A tryptophan on one of the target's helices stood out at this site, with several binder side chains gathered around its ring. The target was a nuclear transport factor 2 family protein from an unclassified Nocardia, possibly a single domain of it, and the binder was an 84-residue minibinder.

Target sequence: MTATAQQRADIIDAATRLFWFIDIRDWDAFPGVFAEVVTLDYSSIWGGEPATVTPAQIRADWEKLIGSFDATQHLLGNHLVTVDGDHAELTAVFQAVHILANRFGSPRWTLGGTYRIGLHLVGGQWKVDSMVMTAQWADGNKDILTLASGGQRPAAA

Starting binder: GRGNEGLTIIKDWKADFMEFQREEIAESSAAIPEVQRKLRENPDGDPAQREYDREMLAYDQRMLRNAKRLLSMLENGEKPPLHF

Computed backbone of the complex, before any changes:
């Protein structure tokens, strides 16, 4: 179904707030973008099956990872929105930049791909209930992924 | 501890990422004893160079530790805590 102009605006706003809160690290506001139960499908990068999680579980994982980088930026675009009753789907392209300063290489690593985001109405607000990420390309210093995987940077030697 | 920069078209991220960790393990394992030897053999060397070498050693040790953990997780069917 074709979304109304207002539905399109509200649904894009929901997806925008999701990644905005991640990048500004507003972990108090972040869980509110989601429905109570969320399907996350990142099998494009790790294989396996989609996971069923809660907003609190999503926050815990993303807060830990994002906190390991000096900065992140998720830029989304080319939004397409469809609506069927109280359910919606948004597709978008993205580039997610990750910055971690180090003395031995570039601080930048970027992932590019697509998101398919499912939403439904809860109390008159569109809440995210699924995310499918498809990774297509990456550029930059892959070392920072390995460096970041241990959490906070170690104390100076 | 080397910059591994470049554009990658992703067809099988998990397999590529596991191979990257194997390469990091090999590189860091080889580099660590060389940097340790350099520091041991030059105790009165240039302080700036010695500080750089200590940081390189710490970097290589961190890379080795983290790469081993990531590879083990992936080999056991676990998902690393890397959400992008």
């Amino acid at each position: 179904m074709t979304a109304t102009a207002q539905q399109r605006a509200d649904i894009i706003d929901a997806a925008t707030r999701l990644f905005w809160f991640i990048d500004i690290r507003d972990w108090d506001a972040f869980p509110g973008v989601f429905a109570e139960v969320v399907t996350l499908d990142y099998s494009s990068i790790w294989g396996g099956e989609p996971a069923t999680v809660t907003p609190a579980q999503i926050r815990a994982d993303w807060e830990k990872l994002i906190g390991s980088f000096d900065a992140t930026q998720h830029l989304l675009g080319n939004h397409l929105v469809t609506v069927d009753g109280d359910h919606a789907e948004l597709t978008a392209v993205f580039q997610a930049v990750h910055i971690l300063a180090n003395r031995f290489g570039s601080p930048r690593w970027t992932l590019g791909g697509t998101y398919r985001i499912g939403l439904h109405l809860v109390g008159g607000q569109w809440k995210v209930d699924s995310m499918v990420m498809t990774a297509q390309w990456a550029d930059g210093n892959k070392d920072i992924l390995t460096l970041a995987s241990g959490g906070q940077r170690p104390a100076a030697a | 501890g080397r910059g591994n920069e470049g554009l990658t078209i992703i067809k099988d991220w998990k397999a590529d990422f596991m191979e990257f960790q194997r390469e990091e393990i090999a590189e860091s394992s080889a580099a660590i004893p060389e940097v340790q030897r350099k520091l041991r053999e030059n105790p009165d060397g240039d302080p700036a160079q010695r500080e750089y070498d200590r940081e390189m050693l710490a970097y290589d040790q961190r890379m080795l530790r983290n790469a081993k953990r990531l590879l083990s997780m992936l080999e056991n069917g676990e998902k690393p805590p890397l959400h992008f």

All structures here were computed, and each outcome reflects a predicted interface rather than a measured affinity.

That tryptophan, target W46, met both binder helices and the binder's C-terminal tail. A short binder strand paired with the target strand around W137, while the binder's second helix ran past target R103, F104, T146 and L147. At each step a script mutated the template, meaning the best design so far, and the result was compared with it.

## Step 1: G6D+I9F

G6D+I9F left predicted affinity about the same, and the template stayed. Binder position 6, in the N-terminal loop, lost its backbone hydrogen bond to target G140, and neither new side chain found a steady partner. Binder I10 also lost its hold on target A135 and Q136, but binder W13 picked up both, which may have compensated.

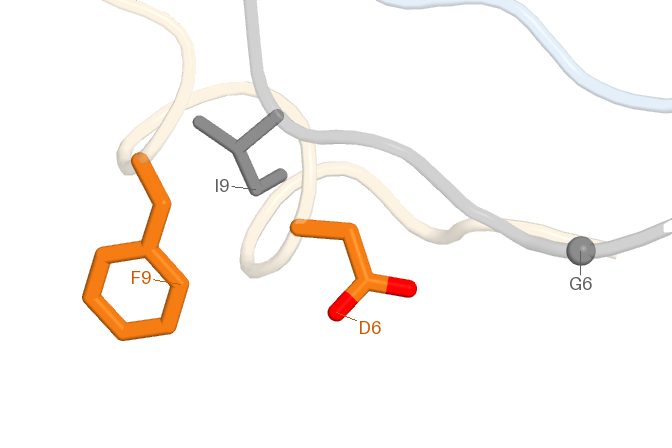
G6D+I9F, with the old binder laid onto the new pose, old side chains gray and new ones orange; target residues, blue in the close-ups, are too distant to appear. Here and below, any dashes link polar atoms that lie close in one sampled model; the text goes by what most predictions agree on, which may be fewer bonds.

## Step 2: I10L+L82F

With I10L+L82F, predicted binding was essentially unchanged, so neither mutation was kept. Just past the binder's strand, leucine reproduced the isoleucine's contacts with target A135, Q136 and W137. In the tail, phenylalanine gave up a backbone hydrogen bond to target W46 but still lay against it and reached target L65 and S149. Both positions seemed to tolerate a different hydrophobic shape.

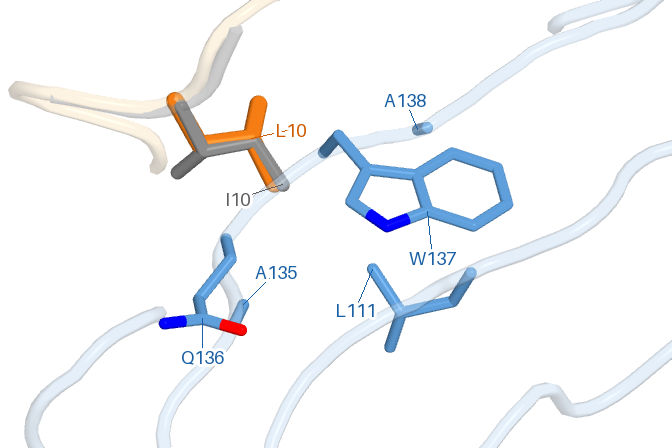
I10L beside target A135, Q136 and W137.

## Step 3: Y52H+L74R

Y52H+L74R was predicted to impair binding and was dropped. Both positions lie on the binder's second helix. The tyrosine had rested on target R103 and F104, whereas the smaller histidine reached only F104. Arginine kept the leucine's contact with target W46 and added a hydrogen bond to its backbone, but binder W13 came away from target W46 and L145. Lost aromatic packing at either location could explain the result.

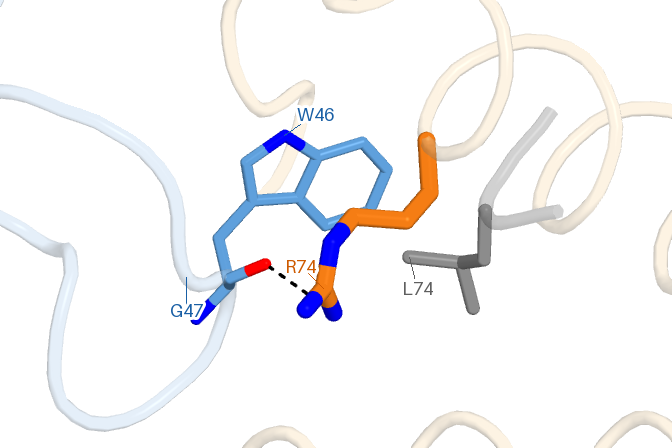
L74R next to target W46 and G47.

## Step 4: N66D+L82K

Predicted affinity decreased with N66D+L82K, and the template was retained. Binder N66, on the second helix, had hydrogen-bonded to the backbone of target T146 and L147. Aspartate, which lacks the amide's donor group, lost those bonds and touched only target G150. Lysine at binder position 82 merely grazed target W46, losing the leucine's packing and backbone hydrogen bond. Either loss was a plausible cause.

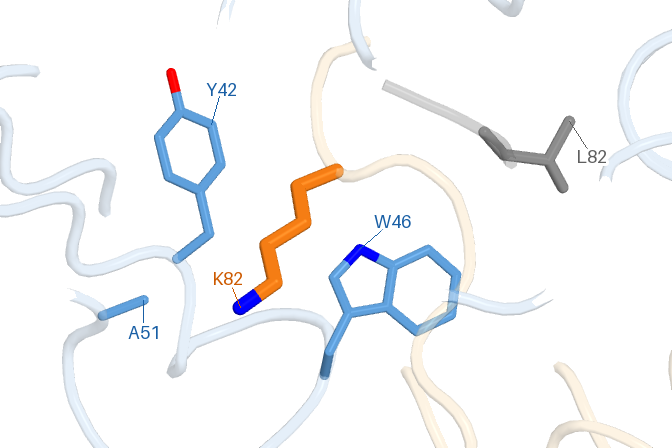
L82K near target Y42 and W46, with the old binder laid onto the new pose.

## Step 5: R62W+F84N

R62W+F84N was computed to be unfavorable and was discarded. On the binder's second helix, tryptophan traded the arginine's hydrogen bond to target L147 for one to Q152 and spread over a wider surface. The binder's terminal F84 had sat among target I45, H98, W109, L111 and L145, with a backbone hydrogen bond to H74. Asparagine left that pocket for target W62 and L65. Emptying a largely hydrophobic pocket probably outweighed the added packing, though the mutations were not separated.

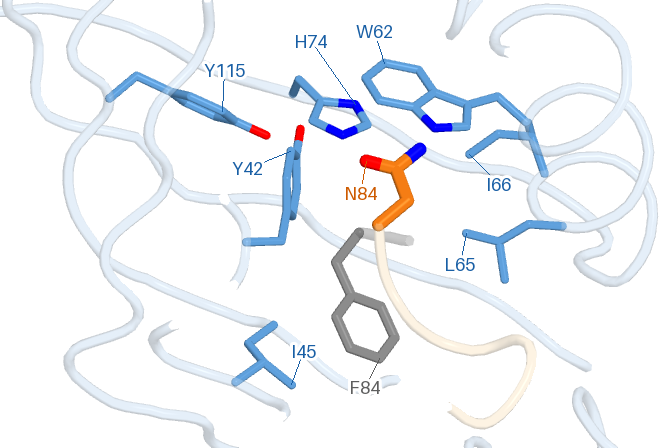
F84N among target I45, W62, L65 and H74.

## Step 6: N4Y+I10L

N4Y+I10L made no clear difference to predicted binding, leaving the template in place. In the binder's N-terminal loop, tyrosine lost the hydrogen bonds that N4 had made to target N141, K142 and D143. Binder L10, unlike in step 2, had no steady target contact. These losses did not explain the neutral outcome, but suggested that this region tolerated rearrangement.

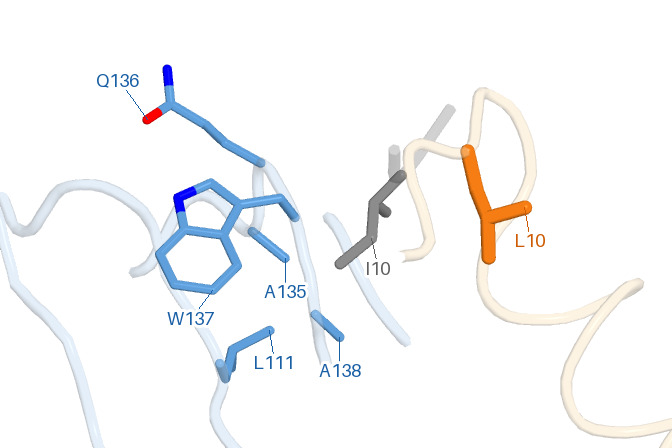
I10L with target A135, Q136 and W137.

## Step 7: I10V+E55L

Predicted affinity held level with I10V+E55L, which was not carried forward. Valine preserved the contacts of binder I10 with target A135, Q136 and W137. On the binder's second helix, leucine still touched target R103 but lost the glutamate's salt bridge to it and its contact with F104. The salt bridge thus appeared dispensable here, perhaps because solvent competes for surface charges.

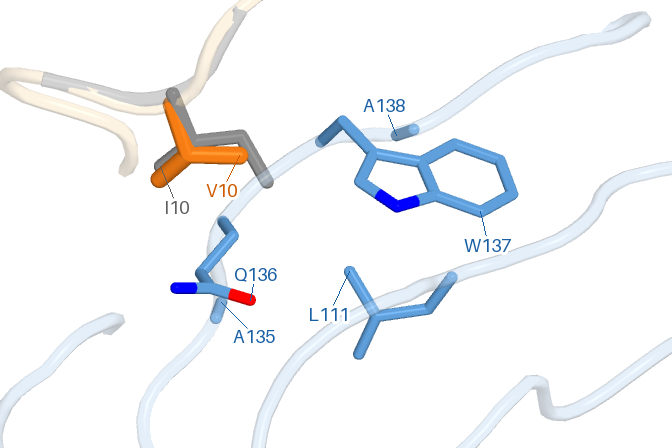
I10V against target A135, Q136 and W137.

## Step 8: G1S+P80V

G1S+P80V was computed to be neutral, and the template remained. The binder's first residue hardly met the target as either glycine or serine. In the tail, valine took over the proline's contact with target W46, suggesting that a small nonpolar side chain could substitute for the ring.

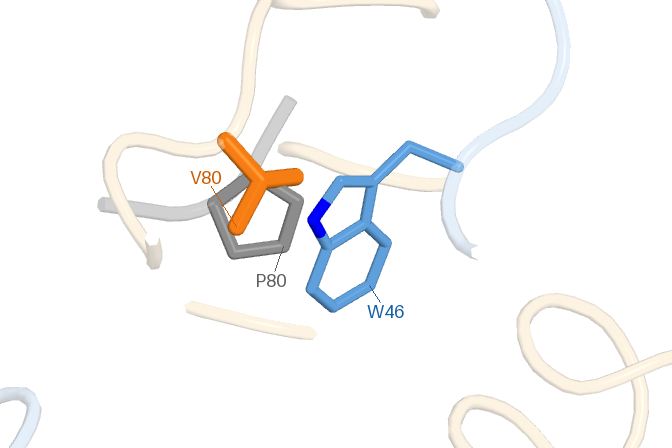
P80V beside target W46.

## Step 9: N4K+E55D

The N4K+E55D design was predicted to bind more tightly and became the template. Lysine lost the asparagine's hydrogen bonds and only brushed target G140 through D143, but the backbone of neighboring binder G3 now bonded to target D143, and binder F17 gained contact with target K142. The shorter D55 kept the glutamate's salt bridge to target R103 and its packing on R103 and F104. Lysine's charge may have suited the acidic target D143, or aspartate may have held its bridge with less flexibility. The contacts did not settle which mutation mattered.

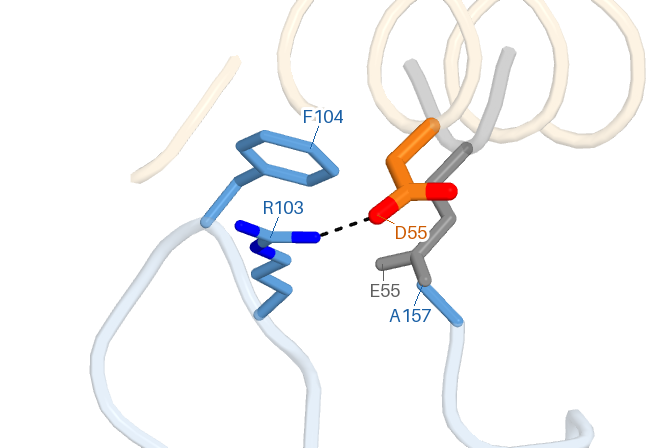
E55D facing target R103 and F104.

## Step 10: G6Q+W13V

Predicted binding was weaker with G6Q+W13V, so the pair was set aside. Binder Q6 preserved the backbone hydrogen bond to target G140. On the binder's first helix, W13 had spanned target I45, W46, W109 and L145, while valine reached only I45. Removing the large indole probably left this hydrophobic patch underfilled, although binder L7 also lost a backbone hydrogen bond to target D139.

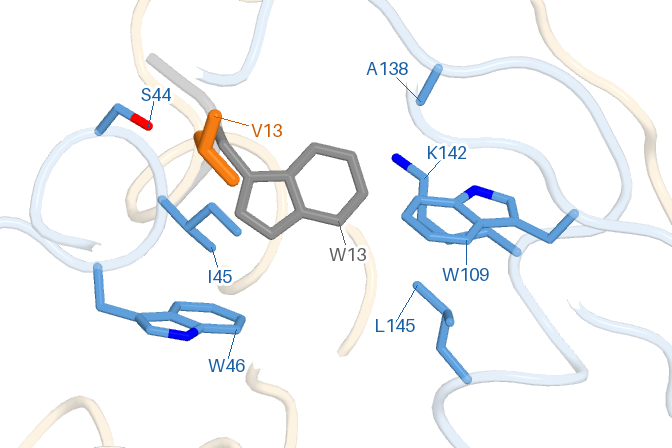
W13V amid target I45, W46, W109 and L145.

## Step 11: L7F+R62E

L7F+R62E was predicted to improve binding and joined N4K+E55D in the template. On the binder's strand, phenylalanine packed against target W137 and D139 as leucine had, though without the backbone hydrogen bond to D139. At binder position 62, glutamate kept the arginine's contact with target L147 and added a salt bridge to target R153. Placing an acid near that arginine was the most visible explanation, but the new aromatic ring may also have contributed.

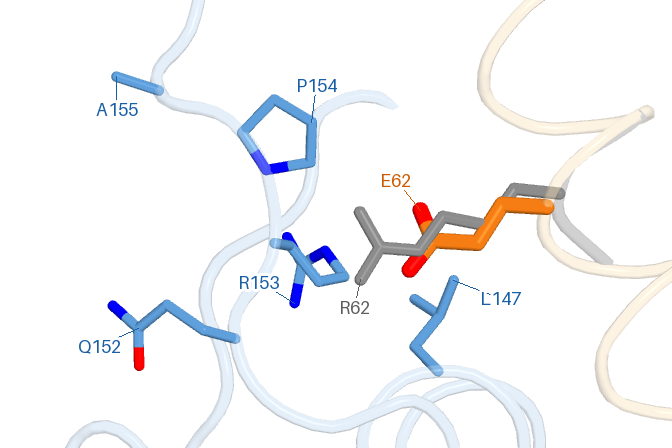
R62E with target L147 and R153.

## Step 12: A67T+P80D

Predicted affinity decreased sharply with A67T+P80D, and neither mutation was retained. Binder position 67, on the second helix, scarcely touched target T146 before or after. Aspartate lost the proline's packing on target W46, and the salt bridges from binder K79 to target D61 and from binder E62 to target R153 disappeared. Since valine had been tolerated at position 80, a charge probably fitted poorly there, although threonine might also have disturbed its helix.

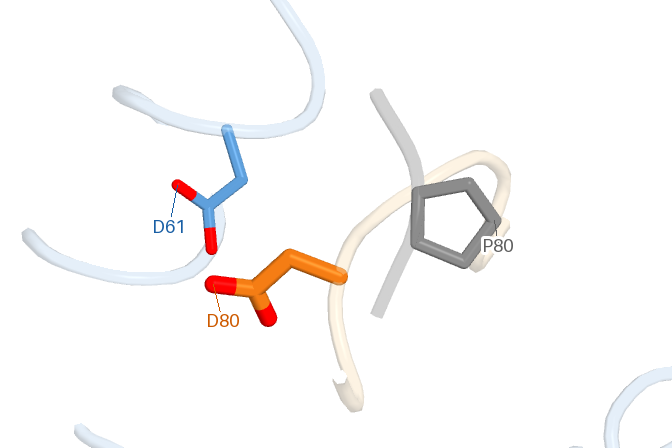
P80D near target D61, with the old binder laid onto the new pose.

## Step 13: L74N+P80I

L74N+P80I neither raised nor lowered predicted affinity appreciably, so the template stood. Asparagine gave up the contact of binder L74 with target W46, while isoleucine maintained that of binder P80, and binder K14 moved against the same ring. Position 74 therefore seemed less essential than its contact implied, and position 80 again accepted a nonpolar replacement.

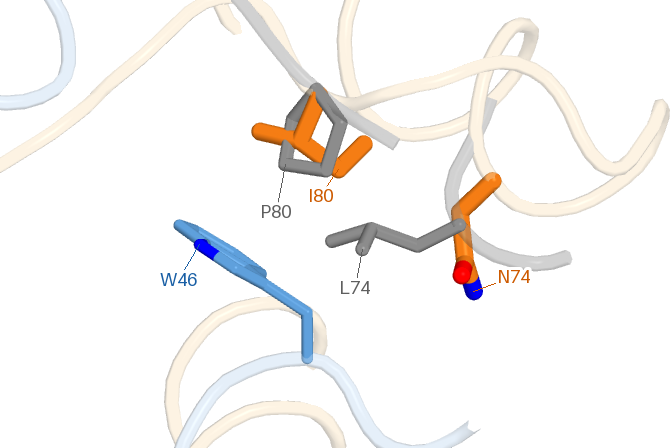
L74N+P80I around target W46.

## Step 14: I10M+N66S

The I10M+N66S design was predicted to bind more weakly and was not kept. Methionine retained all the contacts of binder I10. Serine still touched target T146 but lost the asparagine's hydrogen bond to its backbone, and the binder's salt bridges to target R153 and D61 also went. Together with step 4, this pointed to a need for the amide's reach and donor group, though position 66 was never mutated alone.

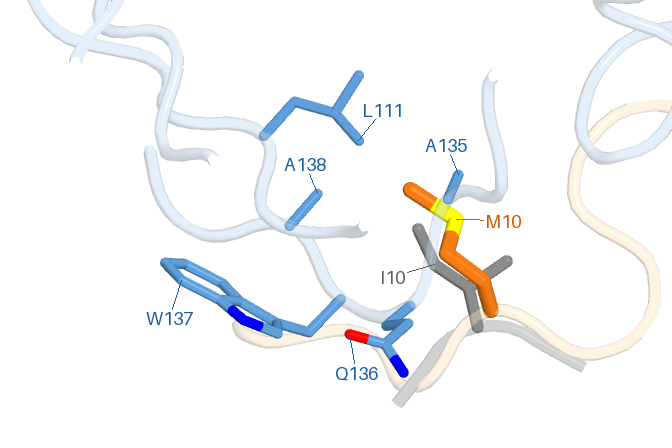
I10M alongside target A135, Q136 and W137.

## Step 15: A67G+H83Q

For A67G+H83Q, predicted binding stayed about level, and the template was unchanged. Binder G67 remained at the fringe of target T146. In the tail, glutamine kept the histidine's packing on target W62 and L65 but lost Y42 and I66. The salt bridge from binder K79 to target D61 vanished too, so its loss alone was unlikely to explain steps 12 and 14.

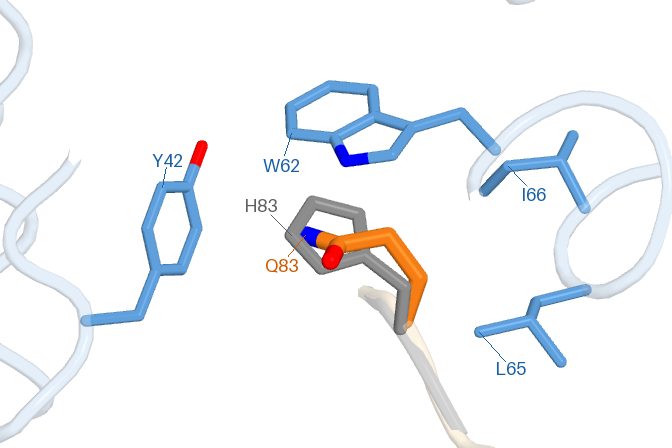
H83Q among target Y42, W62, L65 and I66.

## Step 16: R2F+L82R

R2F+L82R was computed to be strongly unfavorable and was dropped. Near the binder's N-terminus, phenylalanine lay on target F104 just as arginine had. Binder L82 had nestled among target W46, L145, A148 and S149. Arginine kept only W46 and formed a salt bridge to target D61, while binder K79 lost its own. Alongside the phenylalanine and lysine variants at position 82, this suggested that a charge pair could not replace hydrophobic packing there.

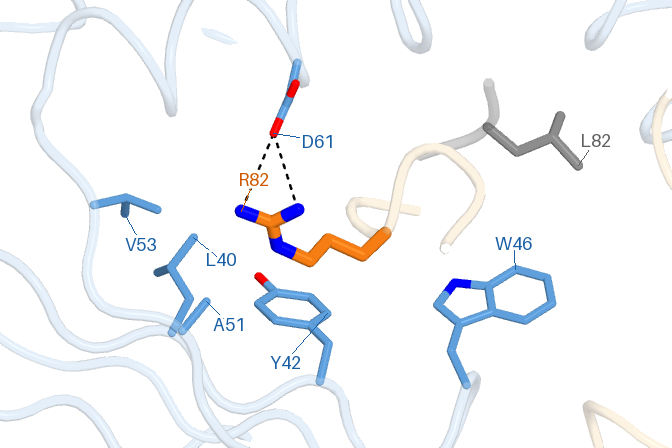
L82R near target W46 and D61, with the old binder laid onto the new pose.

## Step 17: T8Y+E51D

T8Y+E51D was predicted to impair binding, and the template was retained. On the binder's strand, tyrosine kept the backbone pairing with target A138, added packing on A138 and K142, and hydrogen-bonded to target W109. On the second helix, aspartate formed a salt bridge to target R103, which glutamate had only skimmed. These gains did not explain the outcome, though losses elsewhere, including the hydrogen bond from binder E5 to target S106, may have offset them.

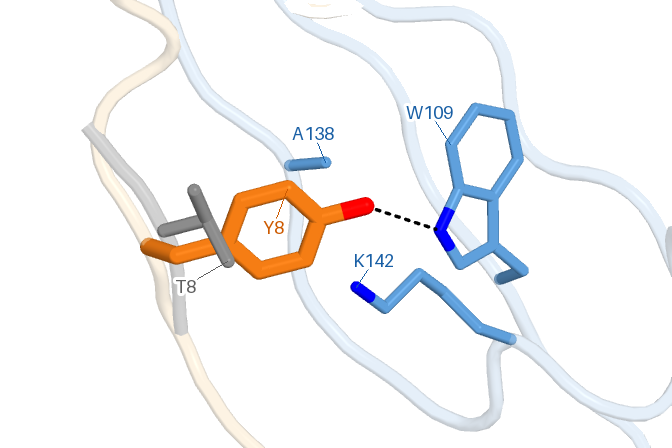
T8Y with target W109, A138 and K142.

## What the predictions favored

The best design overall came from step 11 and carried N4K+L7F+E55D+R62E. Its predicted binding was far stronger than that of the starting binder, and its interface was modelled with confidence.

Final binder: GRGKEGFTIIKDWKADFMEFQREEIAESSAAIPEVQRKLRENPDGDPAQREYDRDMLAYDQEMLRNAKRLLSMLENGEKPPLHF

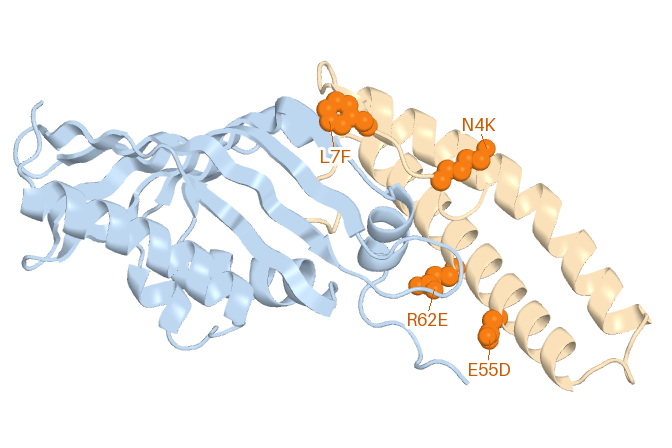
The whole final complex, with the target pale blue, the binder pale orange and side chains that differ from the start as orange spheres.

Because mutations came in pairs, preferences at single positions remained inferences. The predictions favored a hydrophobic core around target I45, W46, W109 and L145, filled by large aromatics at binder positions 13 and 84 and supported by nonpolar residues at 80 (proline, valine or isoleucine) and 82 (leucine or phenylalanine). Binder position 10 accepted several aliphatic side chains, while 74 and 83 tolerated neutral polar ones.

Around that core, the favored design had asparagine at binder position 66 to bond with the backbone of target T146, and acids at 55 and 62 facing target R103 and R153. Lysine at binder position 4 and phenylalanine at 7 accompanied those acids and may have shared the credit. The predictions argued against shrinking binder W13 or F84, removing the N66 amide, or placing a charge at binder position 80 or 82, even where it offered a new salt bridge.